Antibody Fv designs against a gammaproteobacterial GFA family protein

The surface that the Fv covers on this GFA family protein from Gammaproteobacteria is made mostly of loops and short stretches of strand. It combines exposed leucines and prolines with several acidic side chains and a lysine, and takes in residues near both ends of the chain. The structures are computed, and the effects on binding, however plausible, are only predictions.

Target: MKQQAKCLCGKVSITVSGKPELSIVCNCTNCQRRTGSPFAAILYFPDNQVVAQSGETKSYQFRVESGNTNTTFFCPDCGSTVFFRVDLFQGQTGIAAGCFNDPDIPMPAASAWTKSKYRWVQFPEDLLLLEKQVPSHTSV

Starting Fv: VH: EVQLVESGGGLVQPGGSLRLSCAASGFNFLWFRMHWVRQAPGKGLEWVASINIGQDKKYYADSVKGRFTISADTSKNTAYLQMNSLRAEDTAVYYCARSSGSYLSYWGQGTLVTVSS VL: DIQMTQSPSSLSASVGDRVTITCRASQRLSDNYSVAWYQQKPGKAPKLLIYSNSYLDSGVPSRFSGSRSGTDFTLTISSLQPEDFATYYCQQSYRYVFFTFGQGTKVEIK

Numbering runs sequentially along each chain and follows no antibody scheme. At the outset, heavy Trp31 lies against target Leu22, Ile24, Phe89, Leu130, Val134 and His137, while light Tyr51 covers target Gly18, Lys19, Pro20 and Pro106. Each design is made from the running best, initially the starting Fv, and compared with it.

Design 1, heavy G26K/Y59L/R98E with light D57E, is strongly disfavored by the calculation. No reliable complex emerges, so only the old contacts can guide interpretation. Heavy Gly26 and Tyr59 merely graze the target, but heavy Arg98 forms a salt bridge with target Glu21, and light Asp57 forms one with target Lys19. Reversing the charge that faces Glu21 is a likely cause, though no edit is tested alone.

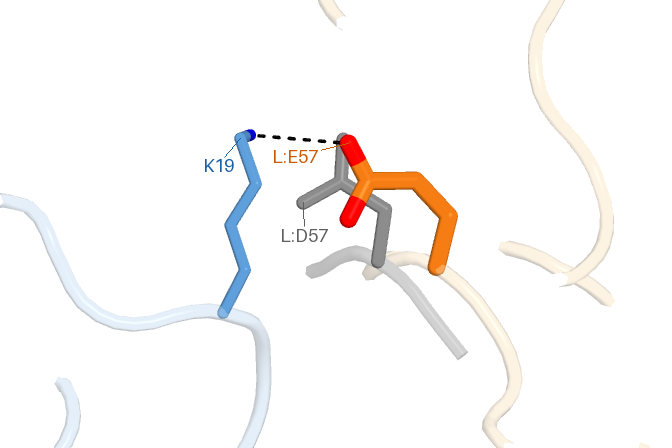
Light D57E beside target Lys19, with the old side chain in gray, the new one in orange and target residues in blue. The close-ups each come from a single predicted structure, whose polar contacts are dashed; the text goes by what most predictions agree on, which may be fewer bonds.

Design 2 makes one edit in CDR-H1, heavy R33H, and is far superior by the score. Histidine keeps arginine's hydrogen bond to the backbone of target Asp126 and adds packing against target Leu128. Light Val97 also comes to rest on Asp126. A compact ring seems to suit this spot better than a long, charged chain, offering both a polar nitrogen and a flat face for the leucine. This becomes the running best.

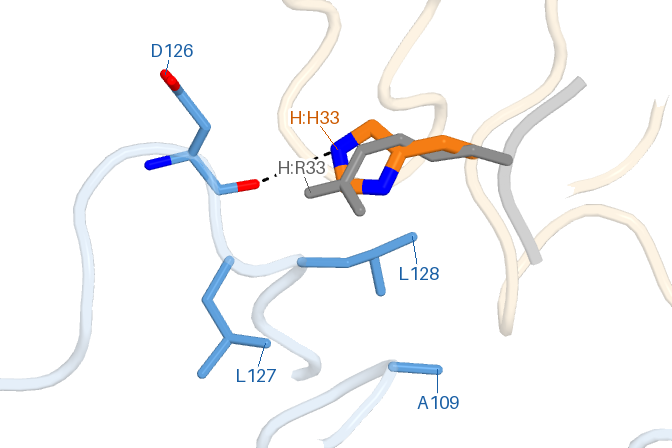
Heavy R33H with target Ala109, Asp126, Leu127 and Leu128.

Heavy N28D, design 3, is heavily disfavored by the calculation. Asn28 in CDR-H1 lies against target His137 and hydrogen-bonds to the backbone there and at target Ser139, whereas aspartate makes no lasting contact. Nearby, heavy Trp31 loses target Val134, Pro135 and His137. Trading a neutral amide for a similarly sized acid thus appears to release the target's C-terminal tail, and a new bond from heavy Asn52 to the target Asp126 backbone does not compensate.

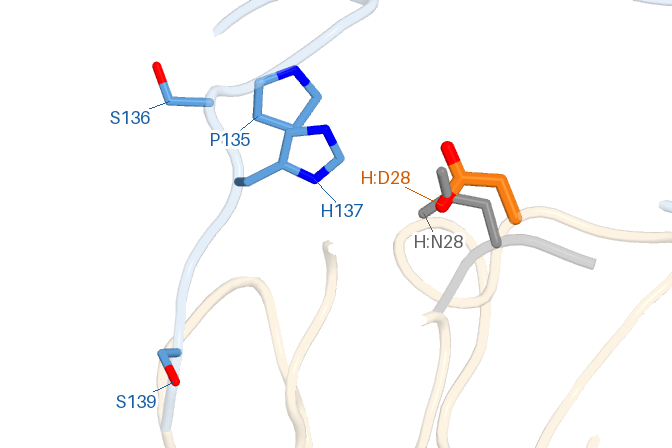
Heavy N28D with target Pro135, Ser136, His137 and Ser139.

Design 4, light S34R/Y96L, is inferior by the score. Unlike the serine, Arg34 in CDR-L1 reaches the target, forming a salt bridge with Asp104 and a hydrogen bond to the Pro103 backbone. In CDR-L3, Leu96 keeps target Met107, Asp126 and Leu127, exchanges Pro124 for Ala109, and makes a backbone hydrogen bond to Asp126 in place of tyrosine's bond to Pro108. Heavy Tyr59 loses its hold on Asp126. With gains and losses both present, the contacts do not clearly explain the decline.

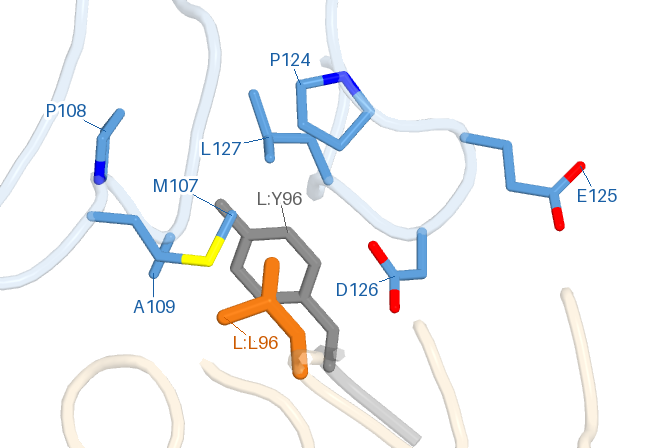
Light Y96L with target Met107, Pro108, Ala109, Pro124, Asp126 and Leu127.

The calculation favors design 5, heavy F32Y/G101S with light S54K/Y96L. Heavy Tyr32 stays on target Leu22 and adds a hydrogen bond to the target Glu21 backbone. Where glycine only brushed the surface, heavy Ser101 in CDR-H3 meets target Pro106 and bonds to the Met107 backbone. Light Lys54 brings a positive charge to an acidic loop, forming salt bridges with target Asp102 and Asp104. Light Leu96 sits much as in design 4, so it can belong to either a better or a worse design. No single edit can be credited, and all four enter the running best.

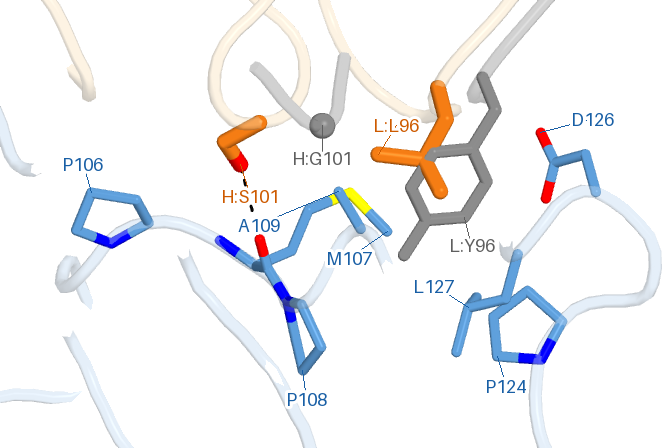
Light Y96L and heavy G101S with target Pro106, Met107, Pro108, Ala109, Asp126 and Leu127.

Design 6, light Y51H/L96R, is far inferior by the score, and its binding pose is unresolved. Light Tyr51, a framework residue, had covered target Gly18 to Pro20 and Pro106 while hydrogen-bonding to Gln3 and the Gly18 backbone. Histidine may be too short to do all this. Arginine at light 96 would meanwhile put a charge against target Met107, Ala109 and Leu127. Either edit could be responsible.

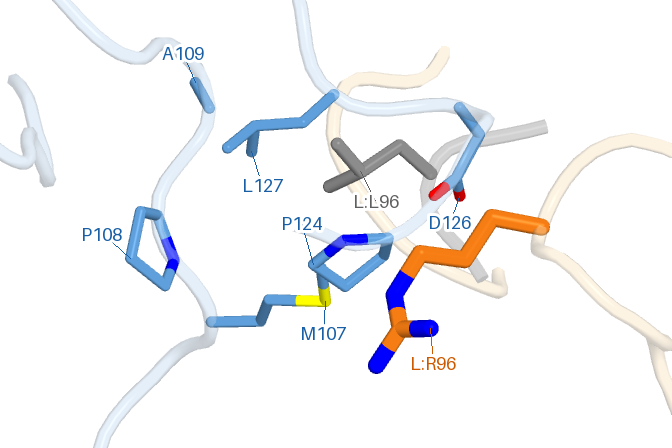
Light L96R with target Met107, Pro108, Ala109, Asp126 and Leu127.

Heavy G26I/N52Y with light S52L/S58K, design 7, is also strongly disfavored by the calculation. The complex cannot be modelled with confidence. Heavy Gly26 and light Ser58 are peripheral, but heavy Asn52 had bonded to the backbone of target Leu127, and light Ser52 to that of target Asp104. Bulkier replacements could break these close bonds and crowd the interface.

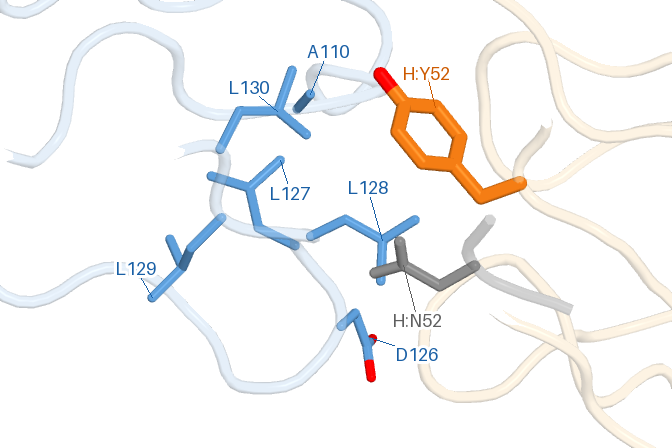
Heavy N52Y with target Ala110 and Asp126 through Leu130.

Design 8, light Y55F, is about level with the running best by the score. Without its hydroxyl, this CDR-L2 residue loses the hydrogen bond to target Asp102. It also leaves target Met1, but the ring remains on Gln3 and Asp104. The hydroxyl therefore seems dispensable, and the running best keeps tyrosine.

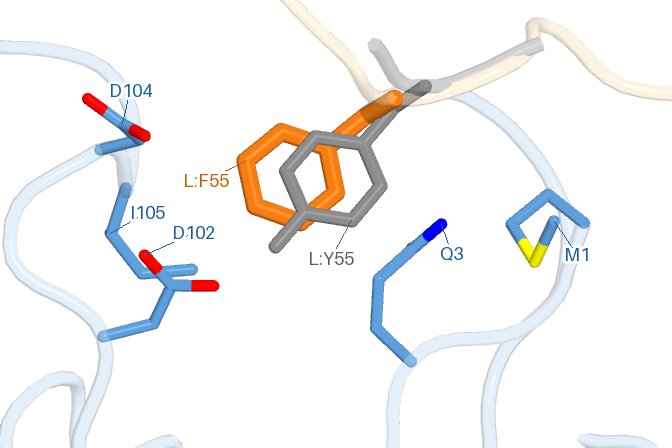
Light Y55F with target Met1, Gln3, Asp102, Asp104 and Ile105.

The calculation disfavors design 9, heavy R98K with light L96I. Lysine preserves the salt bridge to target Glu21, but heavy Tyr106 loses that residue while heavy Tyr32 and Ser100 gain hydrogen bonds to it. Isoleucine keeps most of leucine's contacts but misses target Pro108. Both edits are conservative, so side-chain shape may matter beyond charge or hydrophobicity, although their effects cannot be separated.

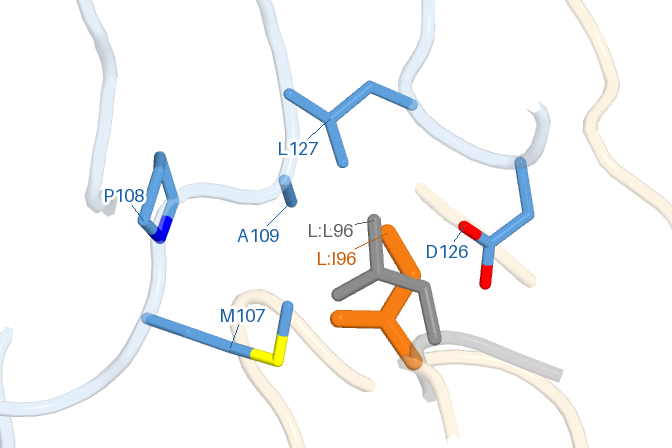
Light L96I with target Met107, Pro108, Ala109, Asp126 and Leu127.

Design 10, heavy G54V/Y103F, is superior by the score. Gly54 in CDR-H2 hardly reached target Leu128, while valine packs against both Leu128 and Leu130. Phe103 in CDR-H3 holds the same contacts as tyrosine, with target Lys19 and Pro106. Covering the two leucines is the more visible explanation, but valine is not tested alone. Both edits join the running best.

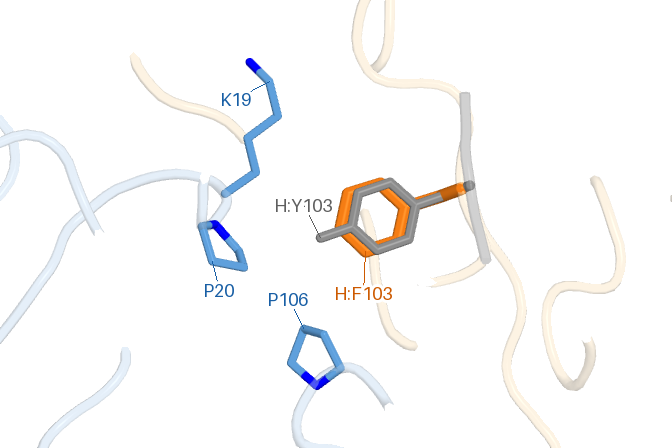
Heavy Y103F with target Lys19, Pro20 and Pro106.

For design 11, heavy S100L with light Y55F, the score is essentially unchanged. Heavy Leu100 replaces serine's hydrogen bond to the target Pro20 backbone with packing on Lys19 and Pro20, while heavy Phe103 loses Lys19. Light Phe55 again gives up the bond to target Asp102. The exchanges appear to balance, and neither edit is carried forward.

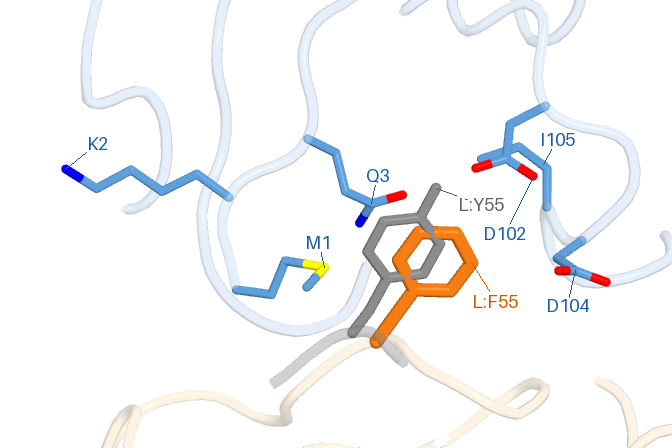
Light Y55F with target Met1, Lys2, Gln3, Asp102 and Asp104.

Design 12, heavy R98Q/Y106N with light K54Y/D57Y, proves far inferior by the score. It yields no dependable pose. The edits remove the charges that paired with target Glu21, Asp102, Asp104 and Lys19, along with the heavy-chain tyrosine that lay on Lys19 and bonded to Glu21. Their combined loss plausibly explains the result, without showing which matters most.

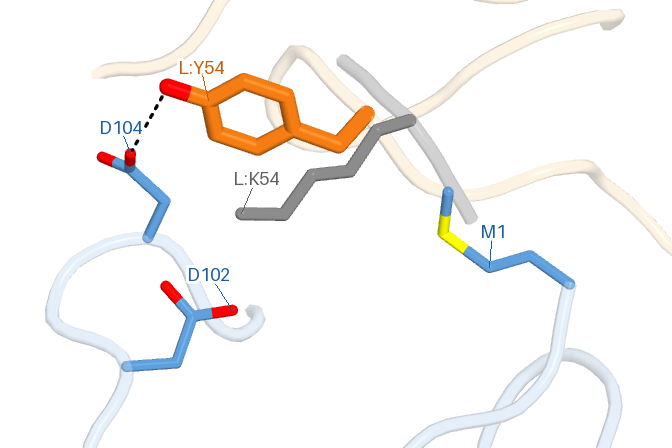
Light K54Y with target Met1, Asp102 and Asp104.

Heavy V54W, design 13, is disfavored by the calculation. Tryptophan keeps target Leu130 but loses Leu128. Backbone hydrogen bonds to the target's tail also disappear, from heavy Asn28 to His137 and Ser139 and from heavy Trp31 to Pro135. Despite new contacts elsewhere, the large ring seems to fit the leucine pair less well than valine and to shift the neighboring loop.

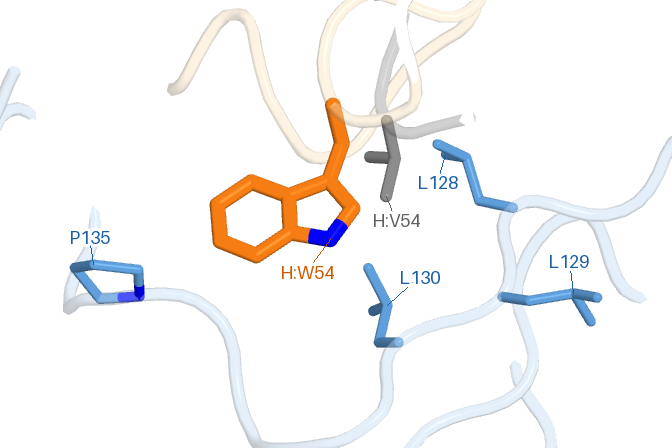
Heavy V54W with target Leu128, Leu129, Leu130 and Pro135.

Design 14, heavy Y59D/S102P with light S52K/D57E, is sharply disfavored by the calculation, which finds no trustworthy pose. Heavy Asp59 would add negative charge near target Glu125 and Asp126, and proline could reshape CDR-H3 where heavy Ser102 meets target Met107. Light Lys52 may be too long for serine's bond to the target Asp104 backbone, and light Glu57 lengthens the partner of target Lys19. Any of these could contribute.

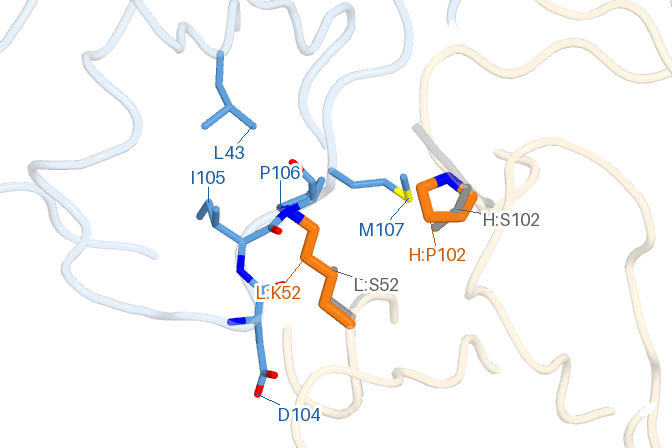
Light S52K and heavy S102P, laid onto the earlier design's pose, with target Leu43 and Asp104 through Met107.

The overall best is design 10, which carries heavy F32Y/R33H/G54V/G101S/Y103F and light S54K/Y96L. It is far superior to the starting Fv by the score, and its interface is predicted with confidence.

Final Fv: VH: EVQLVESGGGLVQPGGSLRLSCAASGFNFLWYHMHWVRQAPGKGLEWVASINIVQDKKYYADSVKGRFTISADTSKNTAYLQMNSLRAEDTAVYYCARSSSSFLSYWGQGTLVTVSS VL: DIQMTQSPSSLSASVGDRVTITCRASQRLSDNYSVAWYQQKPGKAPKLLIYSNKYLDSGVPSRFSGSRSGTDFTLTISSLQPEDFATYYCQQSYRLVFFTFGQGTKVEIK

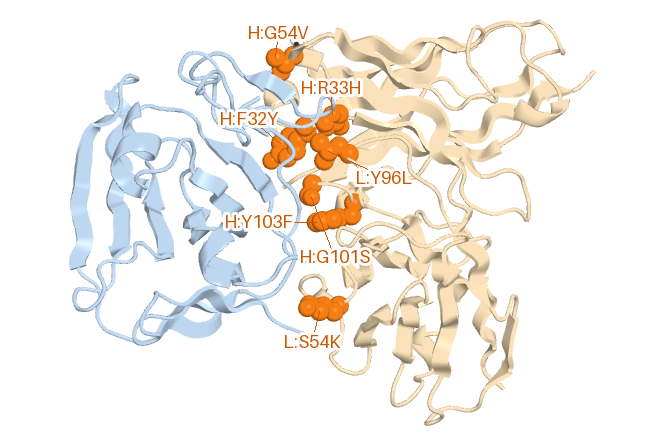
The final complex, with the target in pale blue, the Fv in pale orange and side chains that differ from the start as orange spheres.

Against this target, the predictions favor compact side chains on Leu128 and Leu130: histidine at heavy 33, the clearest single gain, and valine rather than tryptophan at heavy 54. Neutral asparagine at heavy 28 holds the target's tail beside heavy Trp31, which spans a hydrophobic patch. The favored designs also keep light Tyr51 over target Gly18 to Pro20, with leucine at light 96 against target Met107 and Leu127.

Evidence from combined edits supports matching charges, with heavy Arg98 at target Glu21, light Asp57 at target Lys19, and light Lys54 at target Asp102 and Asp104. It also supports small polar residues at heavy 52, heavy 101 and light 52 to bond with the target backbone. Light 55 accepts tyrosine or phenylalanine. The predictions advise against an acid at heavy 28 and, less certainly, against removing the paired charges or putting bulk where small residues meet the backbone.